# Swap by swap: a minibinder against the HSDR_N domain

The target is the N terminus of a type I restriction enzyme R protein (HSDR_N) from Bacillota: MKKEFYQRKINDIITKCPIEAGVEILVYRLLDECIDDTKLSLVDINRIWKNQDERLITDGGVPDIAVLSNDFVFKDTDKGKCYGFVEVKSTEISLRETEKFLGESKNVEHFIYTNGLVWKYYKGNKLEKEYNLIKGKKLPYSISPVEIDEHEFIELQSFIKTIKWNN

The starting binder is a 71-residue minibinder: HYLNLTPEEARQVVKNNREIIPHLRTAIGAVQAMSKIVYGKDHGMLDRLDDAEDQLVYAVEMAEALIEEYQ

Computed backbone of the complex, before any changes:
Amino acid sequence: MKKEFYQRKINDIITKCPIEAGVEILVYRLLDECIDDTKLSLVDINRIWKNQDERLITDGGVPDIAVLSNDFVFKDTDKGKCYGFVEVKSTEISLRETEKFLGESKNVEHFIYTNGLVWKYYKGNKLEKEYNLIKGKKLPYSISPVEIDEHEFIELQSFIKTIKWNN
Amino acid sequence: HYLNLTPEEARQVVKNNREIIPHLRTAIGAVQAMSKIVYGKDHGMLDRLDDAEDQLVYAVEMAEALIEEYQ
């Protein structure tokens, strides 16, 4: 994904409707470009409340996005695996290691935690990488556009492409 | 400046935000304590408590930023 595209989209969210749902769409789109879809399925799972699959349920509840094996079949626990989770917050929310976070991250090898501006990667329940995509500081009440650091954005995408979700 | 405030309005904003911060922090602590109790037991309640904690922490961060802006 081009930095200018991500910057335009995240600024549309910040200035026009700064809610988690918009950030999740952008995060999903970035991940979908980085993950090899010939081997992996990237799936929004945050709305499976009524039809739970135990492979997608954690002590922290249901994460927003799952990285699944291509042979994964909903409610058929004999078919496929969950390799990791992604949790998304709105752009105004600081990424904190809450009880929900701990429950969602502890039993998967690969976990991504992001508000669209900061991206954190946990491997084996340990923070391994962190990317702060914005230049300067965003004040909590500000609806002013942010500038995305191109180097950080390139490094983020390059790193996501190196994640071995299925090992 | 974030807002166009008179000197009196700015003083009131600083005063009000200084007064609310201790109450917000007490509420955060209570929410965190409840999150520990319901962890692994009630996923729906944990999710709501996590959302509440996010909003309370954001309110503290906003209050601190407004105090810094207008003091």
């Amino acid at each position: 994904m081009k930095k200018e595209f991500y910057q335009r989209k995240i600024n549309d969210i910040i200035t026009k409707c700064p809610i988690e749902a918009g950030v999740e769409i952008l995060v999903y789109r970035l991940l979908d470009e980085c993950i090899d879809d010939t081997k992996l399925s990237l799936v929004d799972i945050n709305r499976i409340w009524k039809n739970q699959d135990e492979r997608l349920i954690t002590d922290g509840g249901v994460p927003d996005i799952a990285v699944l094996s291509n042979d994964f079949v909903f409610k058929d626990t004999d078919k496929g695996k969950c390799y990791g989770f992604v949790e998304v917050k709105s752009t105004e929310i600081s990424l904190r290691e809450t009880e929900k976070f701990l429950g969602e991250s502890k039993n998967v090898e690969h976990f991504i935690y992001t508000n669209g501006l900061v991206w954190k990667y946990y491997k084996g329940n340990k923070l391994e990488k962190e990317y702060n995509l914005i230049k300067g500081k965003k004040l909590p009440y500000s609806i002013s556009p942010v500038e995305i650091d191109e180097h950080e954005f390139i490094e983020l995408q390059s790193f996501i492409k190196t994640i071995k979700w299925n090992n | 400046h974030y807002l166009n405030l008179t000197p009196e309005e700015a003083r009131q904003v600083v005063k009000n935000n200084r007064e609310i911060i201790p109450h917000l922090r007490t509420a955060i602590g209570a929410v965190q304590a409840m999150s520990k109790i319901v962890y692994g037991k009630d996923h729906g309640m944990l999710d709501r408590l996590d959302d509440a904690e996010d909003q309370l922490v954001y309110a503290v961060e906003m209050a601190e930023a407004l105090i810094e802006e207008y003091q």

The site on the target is mostly loop. It takes in the stretch from T58 to G61, a basic patch of K89, R96 and K100 with the acidic E99 alongside, and a loop carrying P140 and Y141.

The binder's second helix runs across this surface and presents D47, D50, E53 and D54 to the basic patch. Its first helix and the loop that follows lie against target E99 and D59. All structures and binding outcomes here come from computed predictions of the interface, not from measurement. Each swap is made in the binder, on the best design so far, which I call the working design.

## Y39V

With Y39V, the design is predicted to bind better. The tyrosine, in the loop between the helices, rests against target D59, E99 and G103 and hydrogen bonds to target K106. Valine keeps only the packing with D59 and E99, while far away binder E69 gains a hydrogen bond to target Y141.

A compact side chain seems sufficient here and may let the binder settle differently, though the contacts do not fully explain the gain. Y39V goes into the working design.

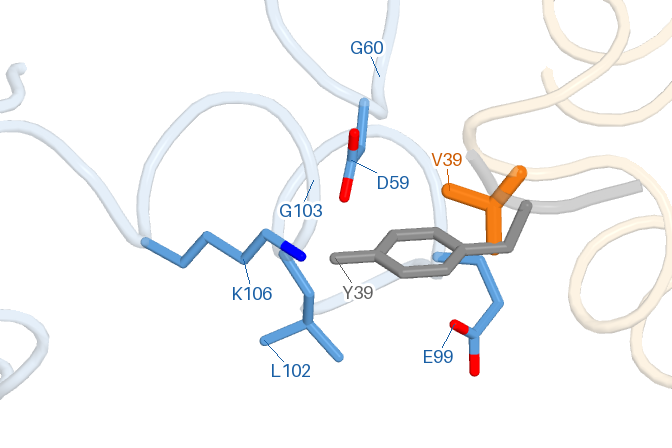
Y39V near target D59, E99, G103 and K106, with the old side chain in gray, the new one in orange and target residues in blue. Dashes in these pictures mark polar contacts in a single prediction; a bond that most other predictions lack is treated as absent in the text.

## H43Y

H43Y leaves predicted binding about the same. Histidine, early in the second helix, hydrogen bonds to the backbone of target T58 and touches target G61. Tyrosine gives up that bond but lies against target I57, D59 and G61, so broader packing may make up for the lost polar contact. The working design keeps H43.

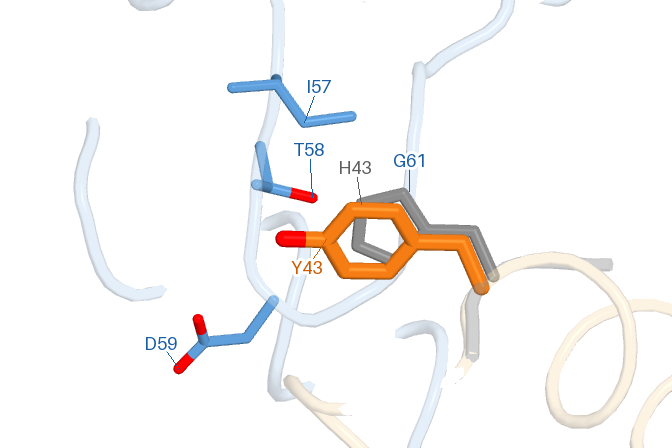
H43Y beside target I57, T58, D59 and G61.

## L46F

The L46F design is predicted to bind far worse. Leucine on the second helix fits against target G60 and K100, and with phenylalanine the binder can no longer be placed reliably. Packing against a glycine means coming close to the backbone, where a rigid ring probably lacks room. L46 stays.

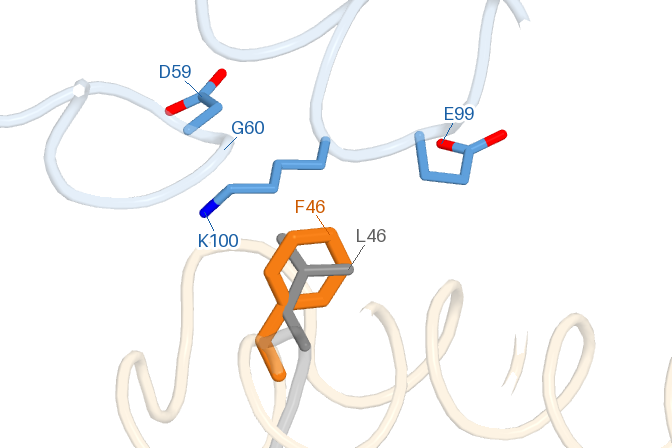
L46F with target D59, G60, E99 and K100.

## E53D+A65L

Together, E53D+A65L make predicted binding worse. Both are on the second helix. The shorter aspartate keeps the salt bridge to target R96 but loses glutamate's packing against it, and leucine at 65 meets target L139 where alanine met P140 and Y141. Binder Y2 and L66 also lose target Y141, while binder Y58 shifts its hydrogen bonding from the target's P140 backbone to E92 and the Y141 backbone.

Either the shorter reach or the added bulk could be responsible, and neither swap is kept.

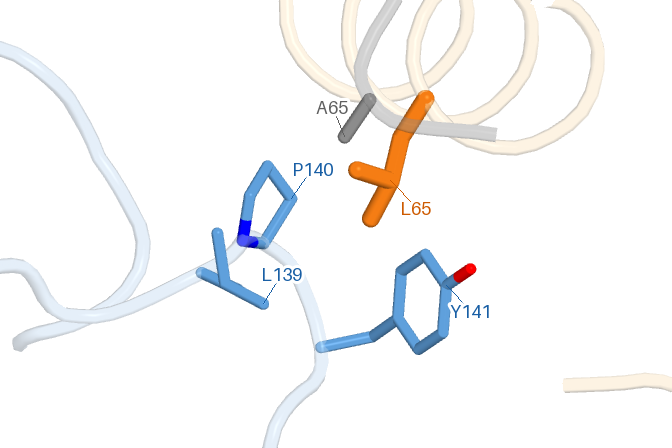
A65L next to target L139, P140 and Y141.

## S35K+H43R

S35K+H43R is predicted to bind far worse. In the working design, S35 on the first helix sits against target E99, and binder H43 bonds to the backbone of target T58. The new design has no dependable bound structure from which to read contacts. Long cationic side chains might look suited to the target's E99 and D59, but they may crowd these close approaches. Both swaps are dropped.

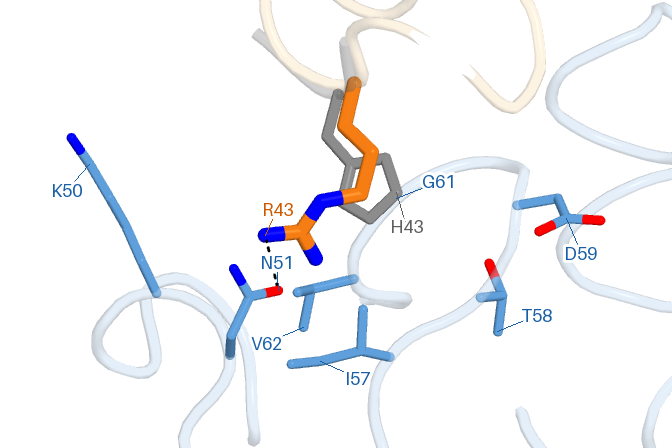
H43R among target I57, T58, D59, G61 and V62.

## S35R

S35R alone is also predicted to bind far worse. Serine's contact with target E99 gives way to a complex too uncertain to interpret. Both designs with a long basic residue at 35 fare badly, which suggests tight space, repulsion from nearby target K100, or both. The working design retains serine.

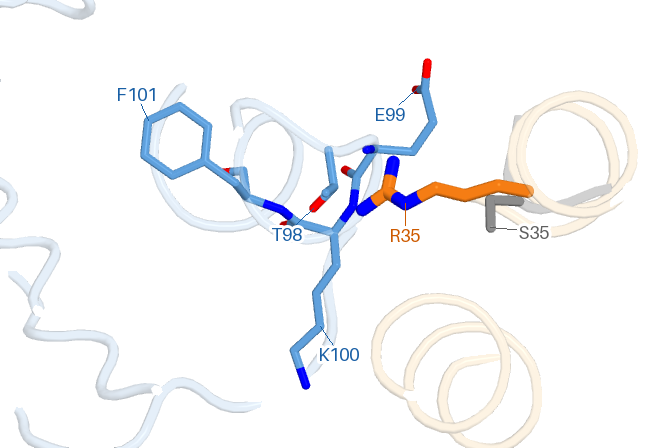
S35R laid onto the earlier design's pose, near target T98, E99, K100 and F101.

## H43W+D54Y

Predicted binding is far worse with H43W+D54Y. Binder D54 normally forms salt bridges with target K89 and R96 and touches target I93, while binder H43 holds the target's T58 backbone. No reliable arrangement emerges with the aromatics. Losing an acid between basic residues is a plausible cause, but the bulk of tryptophan may contribute. Neither swap carries forward.

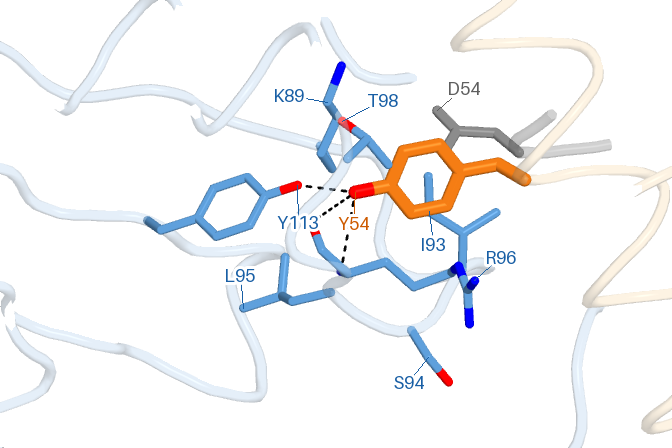
D54Y facing target K89, I93 and R96.

## G44V+D50W

The G44V+D50W design is predicted to bind far worse, and is set aside. On the second helix, G44 has no steady target contact, whereas D50 pairs with target K89, hydrogen bonds to target T98 and leans on target K100. After the swaps, the binder's position is uncertain.

Tryptophan cannot reproduce a small carboxylate's interactions, so it is the likelier culprit. Valine could also strain the start of the helix.

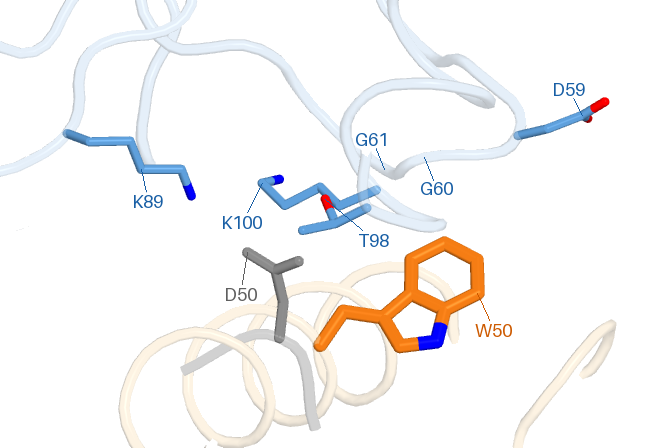
D50W with target G60, K89, T98 and K100.

## Q32M+E53Q

Q32M+E53Q is predicted to bind worse. Position 32, on the first helix, only grazes target E99 with either side chain. Glutamine at 53 has glutamate's shape without its charge, and merely brushes target R96 and T98. Its salt bridge to R96 is gone, as is the one from binder D54. This points toward the lost charge, although the pair does not isolate it. The working design is unchanged.

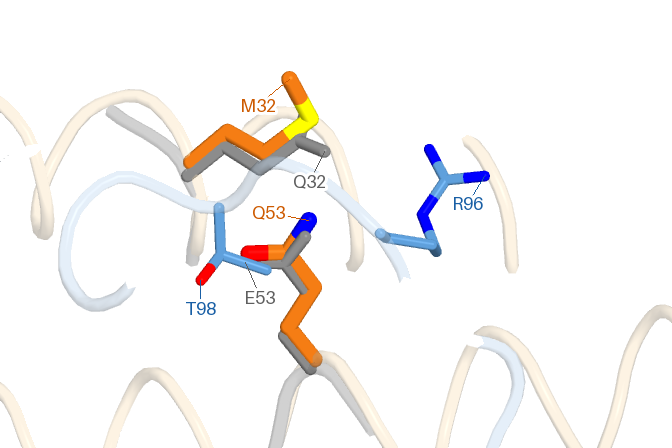
Q32M+E53Q shown with target R96 and T98.

## Y2R+E53Y

With Y2R+E53Y, the prediction is again for worse binding. Arginine in the binder's N-terminal loop hardly reaches target Y141, against which the original tyrosine rests. Tyrosine at 53 lies on target R96 and T98 but cannot form a salt bridge. Binder E61 picks one up with R96, while binder D54 and V57 lose their hold on that arginine. The new pairing apparently does not repay the losses, and both swaps are discarded.

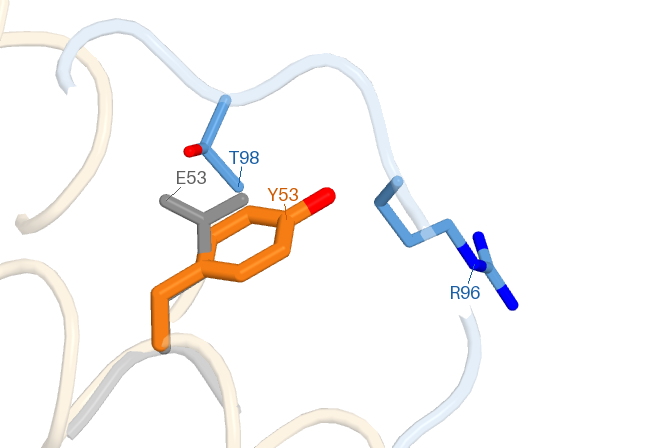
E53Y beside target R96 and T98.

## K36P+E69N

The design carrying K36P+E69N is predicted to bind worse. Proline still touches target E99, as lysine does, but binder V39 loses that contact. Near the end of the second helix, asparagine drops E69's hydrogen bond to target Y141. Binder Y2 also leaves Y141, and binder Y58 trades its bond to the target's P140 backbone for contacts with E92 and Y141.

Proline lacks a backbone NH and may distort the first helix, though either swap could matter. Neither is kept.

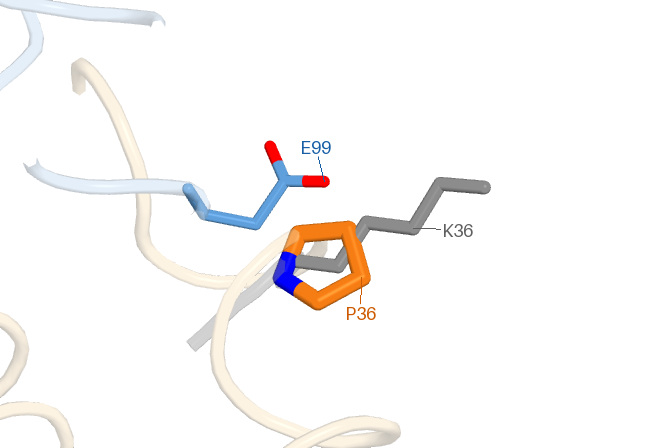
K36P next to target E99.

## L46W

L46W makes predicted binding far worse. Leucine's fit against target G60 and K100 is replaced by no trustworthy placement at all. As with phenylalanine, the simplest inference is that the ring is too large for the space. Leucine remains in the working design.

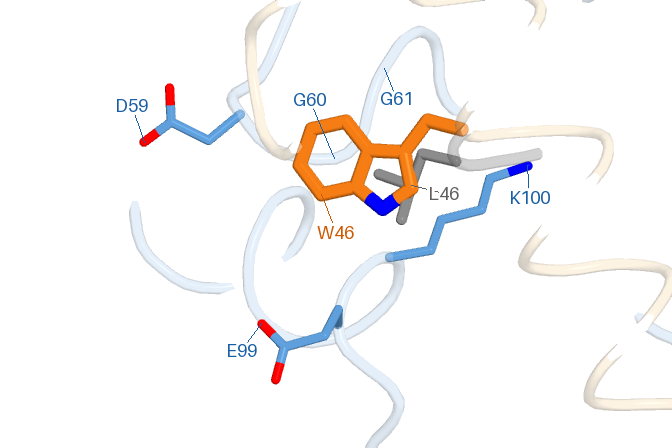
L46W near target D59, G60, G61, E99 and K100.

## Y58L+A59G

Y58L+A59G is predicted to bind better. On the second helix, tyrosine touches target E92 and P140 and hydrogen bonds to the P140 backbone, whereas leucine sits against target E92 and Y141. Binder Y2 takes over the backbone bond and binder M62 gains packing with P140, while binder Y2, A65 and L66 lose their packing with Y141. Position 59 has no steady target contact before or after.

The smaller leucine may let this target loop seat more comfortably, but a contribution from glycine cannot be excluded. Both swaps join Y39V in the working design.

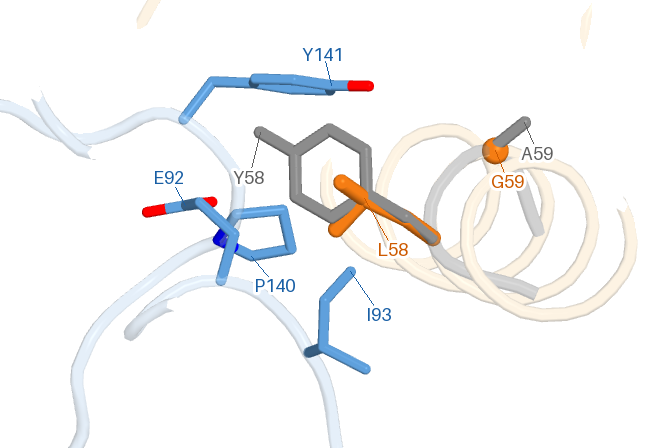
Y58L+A59G with target E92, I93, P140 and Y141.

## K36A

Predicted binding is essentially unchanged by K36A. Alanine touches target E99 just as lysine does, so the long chain and its charge appear to add little. It also suggests that any harm from the earlier proline reflects proline itself more than the loss of lysine. The working design keeps K36.

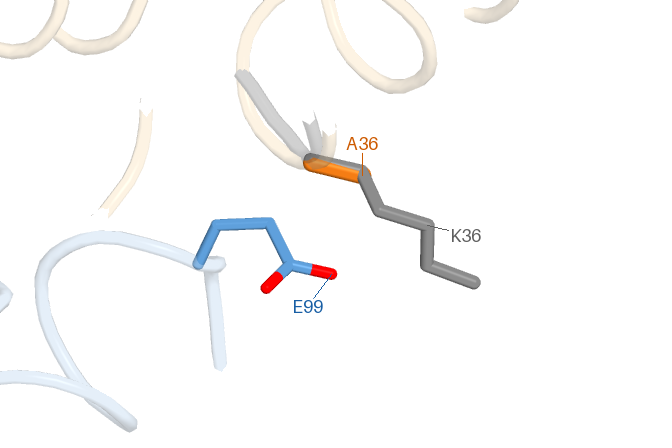
K36A beside target E99.

## A65G

The A65G design is predicted to bind worse. Alanine's methyl group rests on target P140, and glycine makes no lasting contact. The cost probably comes from losing that small hydrophobic contact, from glycine's weaker preference for helices, or from both. A65 stays.

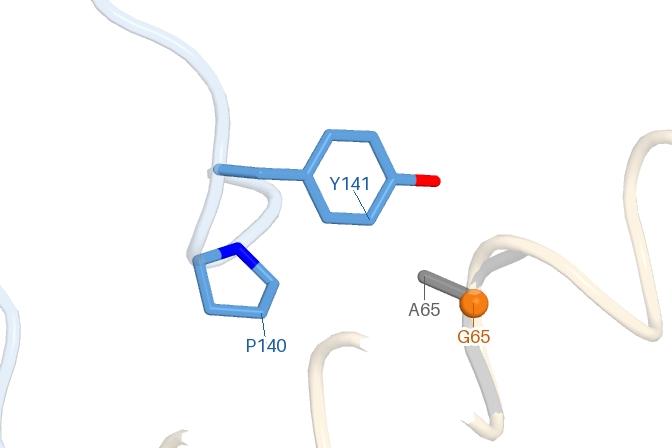
A65G near target P140 and Y141.

## L46D+M62L

For L46D+M62L, predicted binding is far worse. Leucine at 62 preserves methionine's contacts with target P140 and Y141, but aspartate at 46 only skims target G60, G61 and K100. Binder V39 loses target D59, and binder H43 loses its bond to target T58 while gaining contact with target V62.

The disruption clusters around 46, suggesting that a nearby lysine does not make up for putting a charge where leucine packs. The effect of M62L is not separated, and neither swap is adopted.

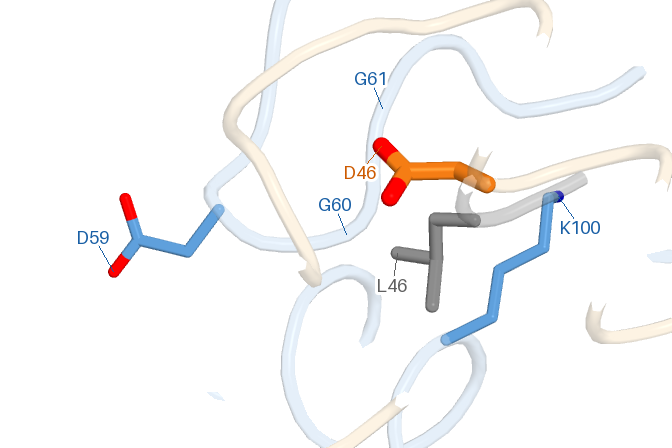
L46D with target D59, G60, G61 and K100.

## Q32I+E53A

Q32I+E53A is predicted to bind worse. Position 32 stays marginal, brushing target R96 instead of E99. Alanine at 53 gives up the salt bridge and nearly all contact with R96, although binder D50 gains packing against target T98. Every design that replaces E53 does worse, which argues for both its length and its charge, but each also carries another swap. Q32 and E53 remain.

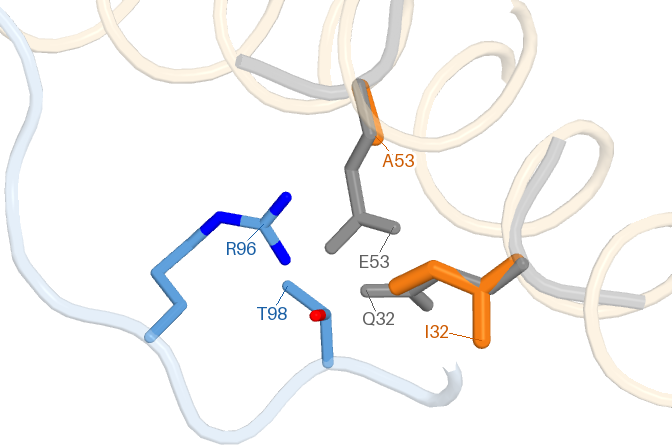
Q32I+E53A shown with target R96 and T98.

## L3R+Q12E

With L3R+Q12E, the design is predicted to bind better. Position 3 is in the N-terminal loop and position 12 is on the first helix. Neither has steady contact with the target before or after, so the contacts do not explain the result. An effect of the new charges on the binder's own fold is conceivable. Both swaps enter the working design.

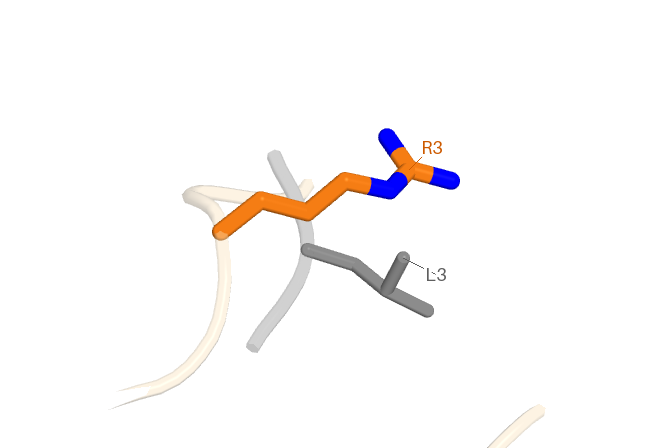
L3R, with no target residue close enough to be drawn.

## The final design: L3R+Q12E+Y39V+Y58L+A59G

The best design overall has a confidently modelled interface and is predicted to bind far better than the start. Its sequence is: HYRNLTPEEAREVVKNNREIIPHLRTAIGAVQAMSKIVVGKDHGMLDRLDDAEDQLVLGVEMAEALIEEYQ

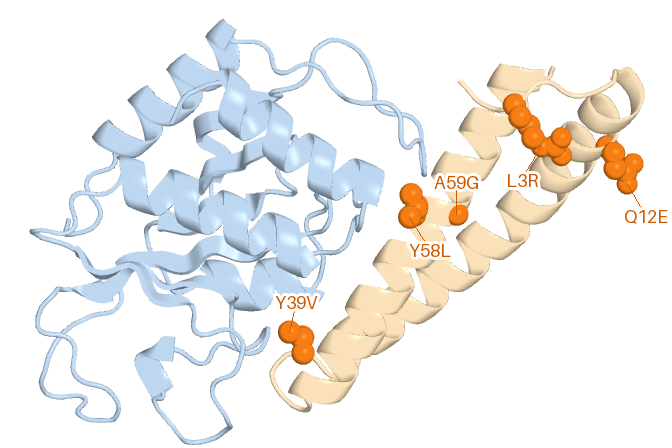
The whole final complex, with the target in pale blue, the binder in pale orange and the side chains that differ from the start as orange spheres.

## What this target wants from a binder

The predictions favor an acidic helix face laid across the target's basic patch. Binder D47 pairs with target K100, D50 with target K89, E53 with target R96, and D54 with both K89 and R96. Designs replacing D50, E53 or D54 all do worse, though always with an accompanying swap. Binder D47 is untested, as are G40's backbone bond to target D59 and E61's hydrogen bond to target S94.

Around those acids, the predictions favor modest side chains that fit closely. These are leucine at binder 46 against target G60 and K100, serine at 35 by target E99, and valine at 39 by target D59 and E99. The target's P140 and Y141 are met by nonpolar binder L58, M62 and A65, with binder Y2 bonding to the P140 backbone. L58 is supported only together with G59, and binder R3 and E12 are favored as a pair for reasons the interface does not show. There is some latitude for alanine at 36 and tyrosine at 43.

In the binder, the predictions argue against aromatics and probably charge at 46, long basic residues at 35, and glycine at 65. With less certainty, they also argue against proline at 36, extra bulk at 65, and shortening or neutralizing the central acids.